The starting design was a 71-residue minibinder that laid two helices against a largely helical surface of its target, phosphoserine phosphatase.

Target sequence: MTEKLKCALIYDFDGTLAEGDCPEHGLMPALGISDTKAFWREVKRFAKADDGDEILSYMGLLAAKAANKKSEELSIENLKKHGATIPLFPGVTEWFTRINAWAHEQGLDPEHYILSSGLDGMIRGTAIGHEFRDIFACKYHYSADGKTAQWPAQAINYTTKTQFLFRINKGIHNSWDNVAVNHFIEQEERAVQFRHMIYFGDGDTDIPAMKMVRYQGGFSLAVFDQKKWGNPETQNKVGKLIAEERANYVVPANYEEGSQLDVTVKGLLQLFRRKR

Starting binder sequence: SRRRERIEEAAAAIEEEEEELEKDLKKLKKQAKKYGGGDPKMQARYRQSEEIYEEIIELAQQELALVLKEL

On binder helix 2, I52 and I56 covered the patch around target G267 and L271, Y46 lay against target F224, P252 and Q260, and S49 hydrogen-bonded to target T264. Helix 1 ran past target S259, Q260 and V263. Binder E17, E55 and E63 formed salt bridges with the target's basic stretch of R273, R274 and K275. All structures and outcomes described here are computed predictions, plausible but not verified by experiment. Each design was made from, and compared with, the best one so far, called the incumbent.

The first design combined I52Y and I56D, and was predicted to be severely damaging. Binder I52 had rested against target Y249, G267, L268 and L271, and I56 against G267, L271 and R274. The variant could not be placed reliably, so its contacts were unknown. A bulky ring and a carboxylate could each be hard to accommodate on this mostly nonpolar patch, and their effects were not separated.

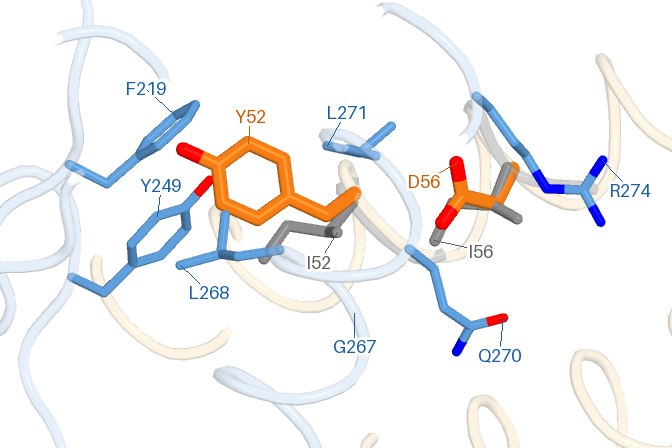
Binder I52Y and I56D overlaid on the earlier pose, with old side chains in gray, new ones in orange and target residues, including Y249, G267, L268, L271 and R274, in blue. The close-ups each come from a single predicted structure, whose polar contacts are dashed; some don't hold up in repeat predictions, and the text doesn't count them.

With Y46E and E55R, predicted affinity was far lower, and no dependable binding mode emerged. Y46E put a charge where an aromatic ring had met target F224, P252 and Q260. E55R reversed the charge of a residue that had touched target L271 and paired with K275. Lost packing, charge repulsion or both may have been responsible.

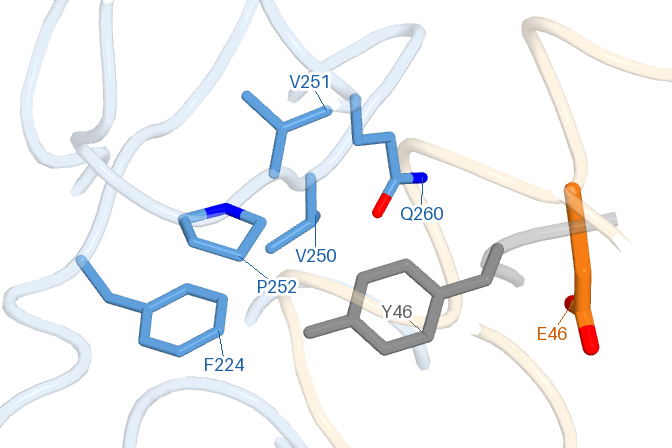
Binder Y46E superimposed on the earlier pose, near target F224, P252 and Q260.

E17K together with L28M was predicted to destabilize the complex greatly. The model left the binder's position uncertain. Binder E17 had bridged to target R273 and R274, which would probably repel a lysine. L28M kept a hydrophobic residue at a site facing target Q260 and V263, but could not be ruled out as a contributor.

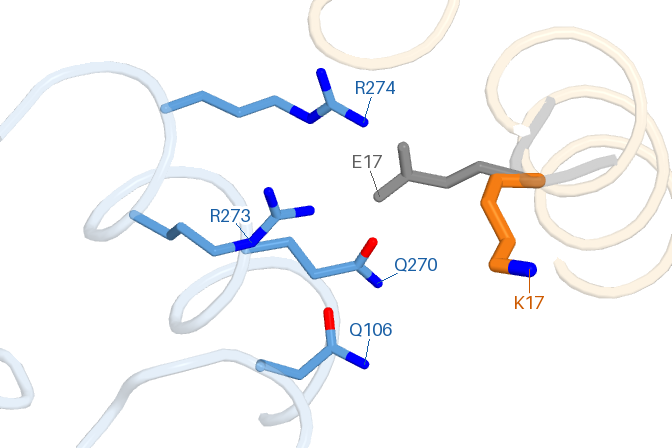
Binder E17K laid onto the earlier pose, beside target Q270, R273 and R274.

The single mutation Q31M was predicted to be strongly advantageous, and this design became the incumbent. Binder Q31 had hydrogen-bonded to the backbone of target G258 and Q260 while lying against S259 and Q260. Methionine gave up those bonds but kept the packing. Elsewhere, binder R45 gained a hydrogen bond to target Q260, and binder Q48 to the backbone of target N248. Methionine may have covered the same surface at a lower cost of shedding water, while letting helix 2 settle more favorably.

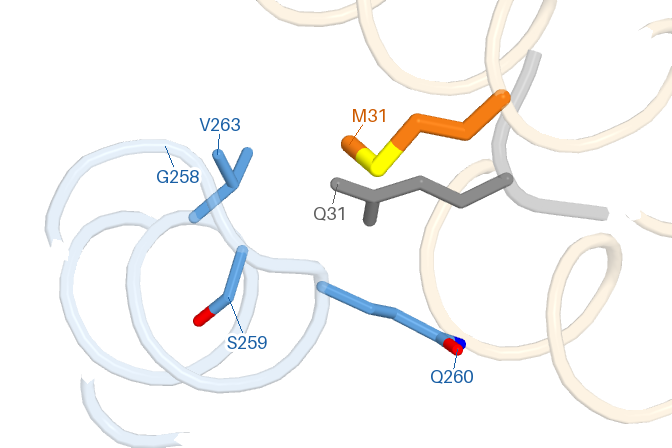
Binder Q31M with target G258, S259, Q260 and V263.

Y46N gave a much lower predicted affinity. In the incumbent, the tyrosine leaned on target Q260, whereas asparagine hydrogen-bonded to it. Neighboring binder R45 lost its own hydrogen bonds to Q260 and its contact with target P252. New packing by binder Y35, M42 and R45, on target Q226, F224 and I242 respectively, did not compensate. The ring seemed to support a local arrangement that a small polar group could not maintain.

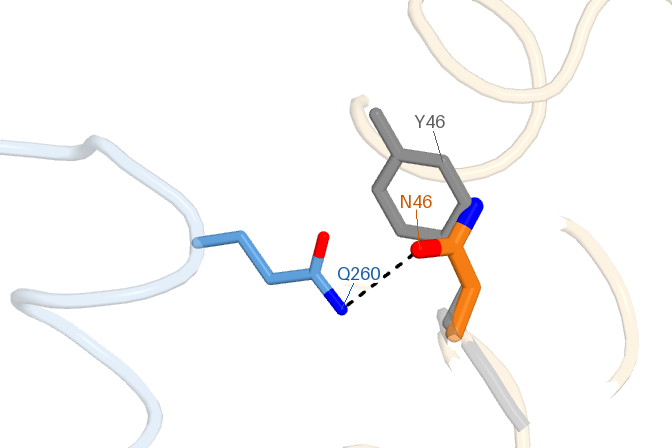
Binder Y46N next to target Q260.

A design carrying E17Y and I52M was predicted to be highly damaging. Tyrosine removed the charge that had paired binder E17 with target R273 and R274, and methionine put a longer, more flexible chain at the site lined by target Y249, T264, G267, L268 and L271. With no trustworthy placement of the variant, and neither mutation tried alone, the cause remained open.

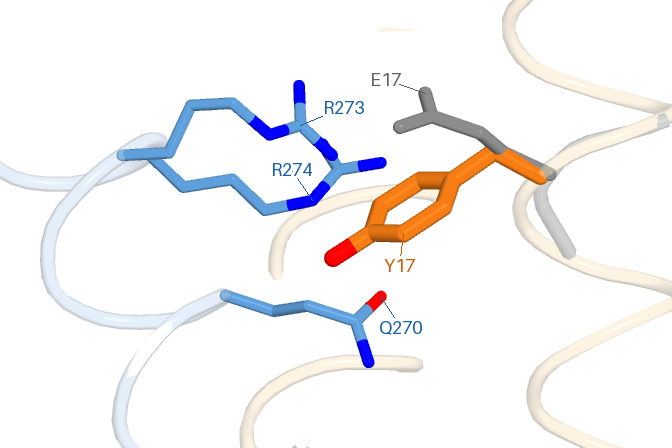
Binder E17Y overlaid on the earlier pose, with target Q270, R273 and R274.

E63Y, on its own, was predicted to destabilize the complex severely. Binder E63 had formed a salt bridge with target R274, and with tyrosine there the model found no convincing way to seat the binder. This suggested that the charge pair mattered, although the ring's bulk might also have interfered.

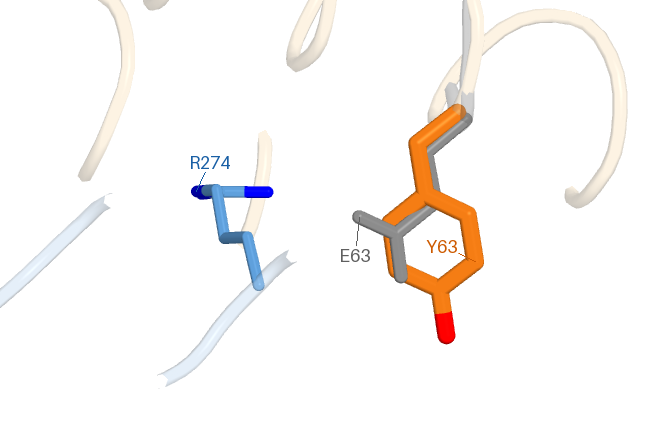
Binder E63Y superimposed on the earlier pose, near target R274.

Predicted affinity was higher with K41V and I56V, and both were carried forward. Binder K41 had touched target G239, while valine reached V238 as well. At binder position 56, the smaller side chain kept target L271 and exchanged G267 and R274 for Q270, which binder L21 now also met. A compact nonpolar residue plausibly suited target V238 better than lysine did, but either mutation could have supplied the gain.

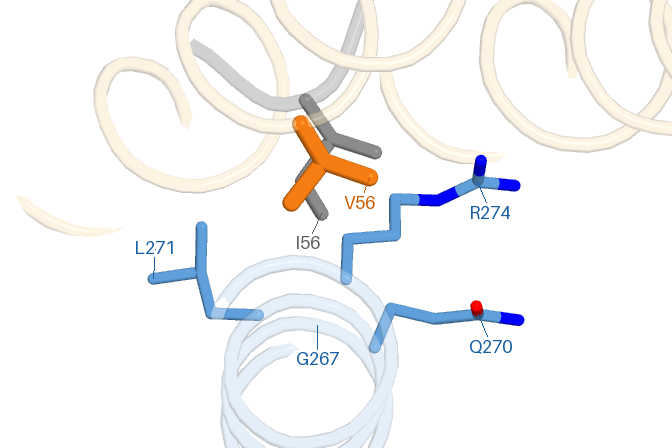
Binder I56V among target G267, Q270, L271 and R274.

V41L was predicted to be tolerated, with no clear change, and the incumbent stayed. Leucine kept the contact with target G239, lost V238 and extended to W229 and Q235. The exchange appeared to be roughly even, as though this site had room for either aliphatic side chain.

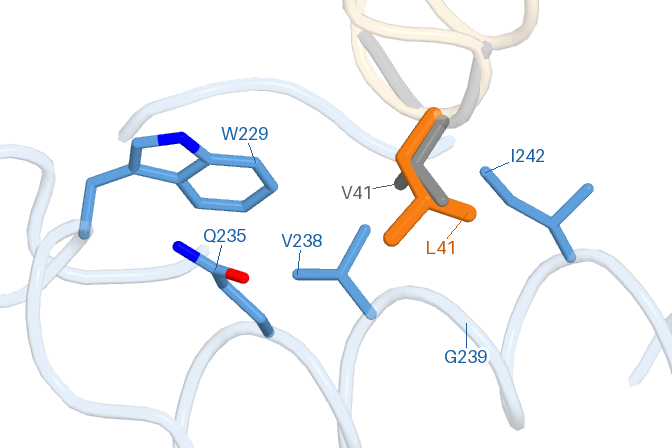
Binder V41L with target W229, Q235, V238 and G239.

For S49N, predicted affinity was far lower. Binder S49 had hydrogen-bonded to target Q260 and T264, which asparagine only grazed. Binder V41 also came away from target V238 and G239, and binder Q48 lost a hydrogen bond to the backbone of target V250. The small hydroxyl probably fitted a tight space where a larger amide, though also polar, disturbed the seating of the helix.

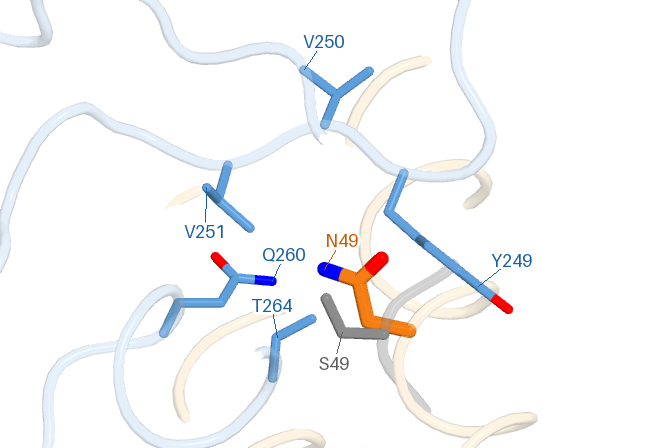
Binder S49N near target V250, Q260 and T264.

The pairing of R45M and I52L was predicted to stabilize the complex, and it became the new incumbent. Binder M45 retained arginine's contacts with target F224 and V250 and its backbone hydrogen bond to Q260. It lost the side-chain bond to Q260 and touched target V238 instead of P252. Binder L52 kept target Y249, G267, L268 and L271 and added T264. Both changes may have improved the fit to largely nonpolar surfaces, though their separate shares were unknown.

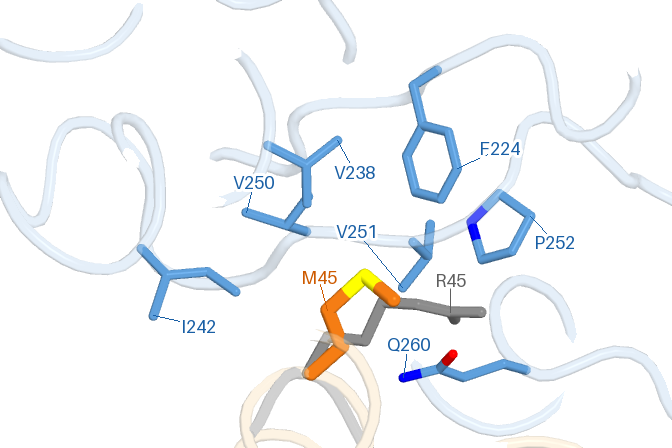
Binder R45M among target F224, V238, V250, P252 and Q260.

K69A left predicted affinity essentially unchanged and was not kept. Neither lysine nor alanine made a lasting contact with the target from this position near the end of binder helix 2, which probably explained the indifference.

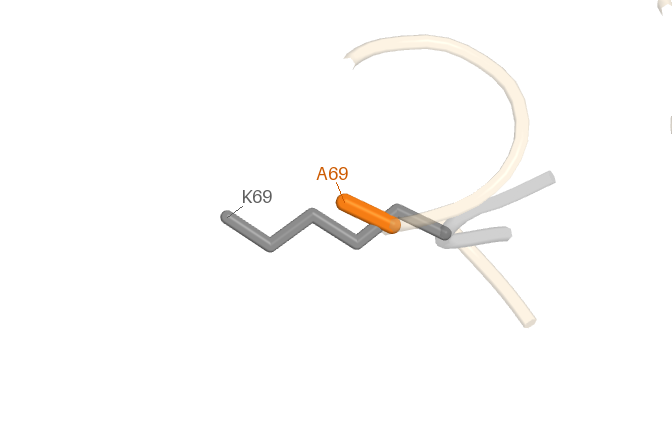
Binder K69A, with no target residue near enough to be drawn.

Combining E17D with V41L was predicted to be neutral, so the incumbent remained. The shorter aspartate still formed salt bridges with target R273 and R274, and leucine traded target V238 for Q235 while keeping W229 and G239. Target W229 gained a hydrogen bond from binder D39 and packing from M45, and binder A60 settled against target R274. These added contacts brought no evident benefit.

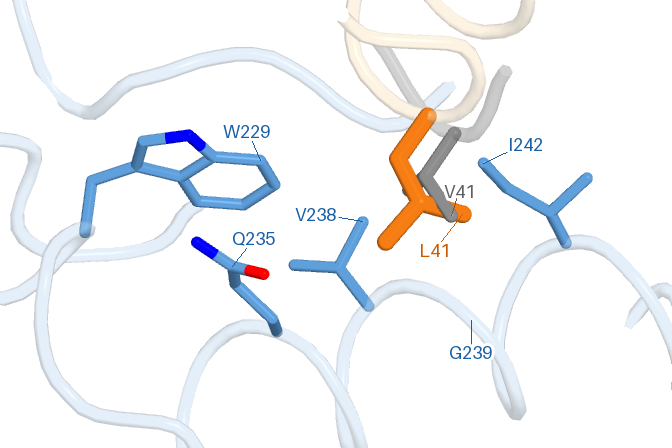
Binder V41L beside target W229, Q235, V238 and G239.

E17D with A60I was predicted to be tolerated, offering no advantage over the incumbent. Binder D17 preserved the salt bridges to target R273 and R274 and also lay against R274. Isoleucine made fuller contact with that arginine than binder A60 had. Together with the previous design, this suggested that charge mattered more than side-chain length at binder position 17.

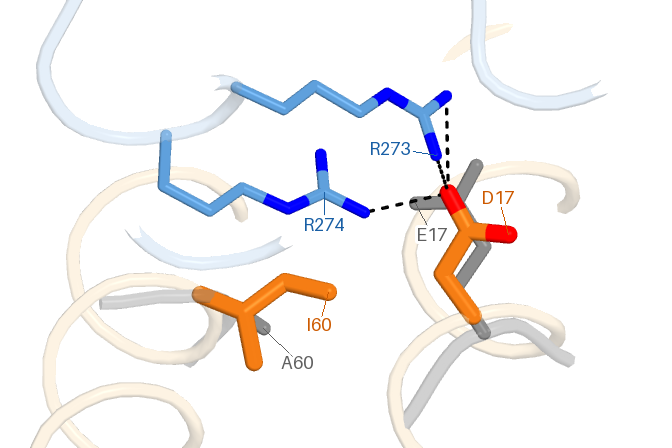
Binder E17D and A60I with target R273 and R274.

Predicted affinity stayed about level with I14L and K29R, and neither was adopted. Both original residues on binder helix 1 lacked persistent target contacts. R29 made none either, and L14 merely brushed target R274. Binder V56 lost its contact with target Q270, at no apparent net cost.

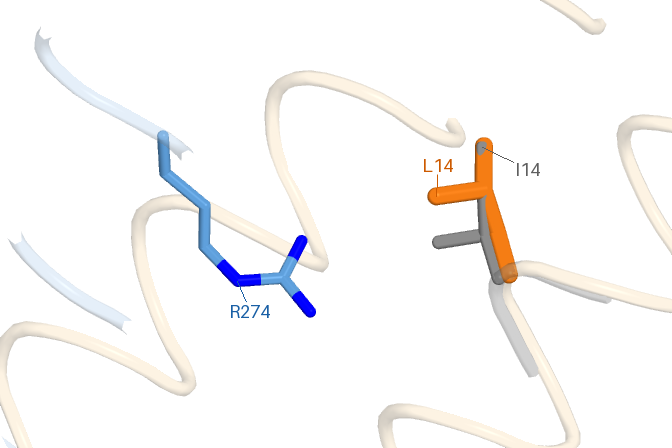
Binder I14L near target R274.

Y53E and L59Q together were predicted to be damaging. Binder Y53 had lain over target V263 and G267 and hydrogen-bonded to their backbone, whereas glutamate kept only the V263 packing. Binder L59 had rested on target R274 and K275, but glutamine just skimmed them and L271. Binder L21, M45 and L52 lost contact with target Q270, V238 and L271 respectively, although binder L28 gained target Q260 and M45 gained P252. The more polar replacements probably covered the target helix less well, but neither was tested alone.

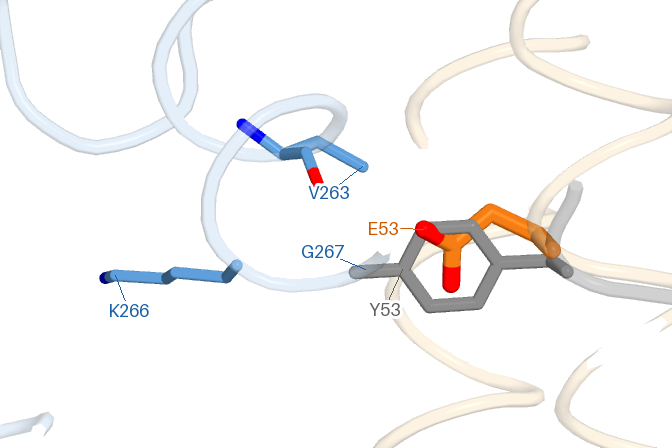
Binder Y53E with target V263, K266 and G267.

L21W lowered predicted affinity and was not retained. Binder L21 had touched target Q270. Tryptophan kept that contact and reached target R274, while binder L59 lost its hold on the same arginine. The large ring may have disturbed a target residue that the binder already engaged well.

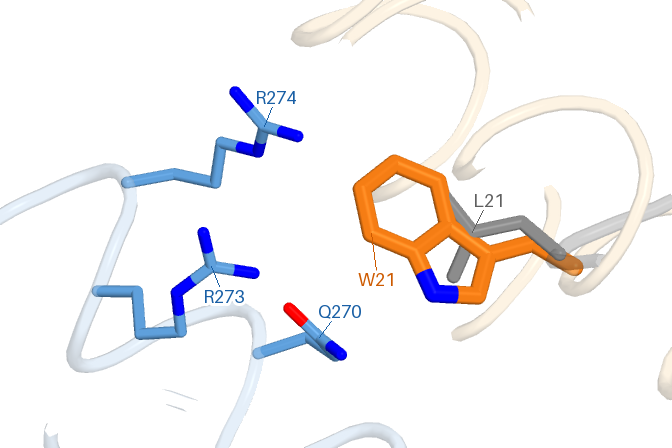
Binder L21W beside target Q270, R273 and R274.

The best design overall was the one completed by R45M and I52L, which also carried Q31M, K41V and I56V. Its predicted affinity was far higher than that of the starting design, and its interface was modelled with confidence.

Final binder sequence: SRRRERIEEAAAAIEEEEEELEKDLKKLKKMAKKYGGGDPVMQAMYRQSEELYEEVIELAQQELALVLKEL

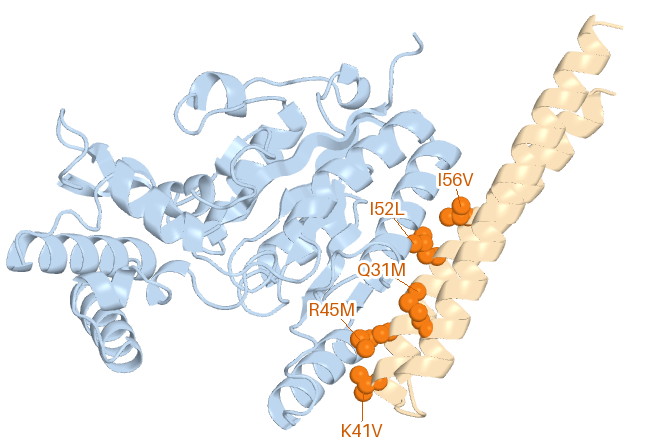
The whole final complex, with the target in pale blue, the binder in pale orange and side chains that differ from the start as orange spheres.

Against this target, the predictions favored moderately sized nonpolar side chains along the interface: binder M31 on target S259 and Q260, valine or leucine at binder position 41 near target W229 and G239, M45 on target F224, V238 and V250, and L52 and V56 around target L271. Of these, only M31 showed its benefit in isolation. They also favored keeping the small binder S49 to hydrogen-bond with target Q260 and T264, and the ring of Y46 against Q260. Paired mutations gave less direct support for binder Y53 over target V263 and G267, and L59 against target R274 and K275.

Opposite target R273, R274 and K275, the predictions favored acidic binder residues: glutamate at 63, glutamate or aspartate at 17 and, less certainly, glutamate at 55. They argued against removing or reversing those charges, enlarging binder S49, replacing Y46 with a smaller polar residue, placing tryptophan at 21, or combining a ring at 52 with an acid at 56. The mutations tried at peripheral binder positions 14, 29, 60 and 69 offered no predicted gain.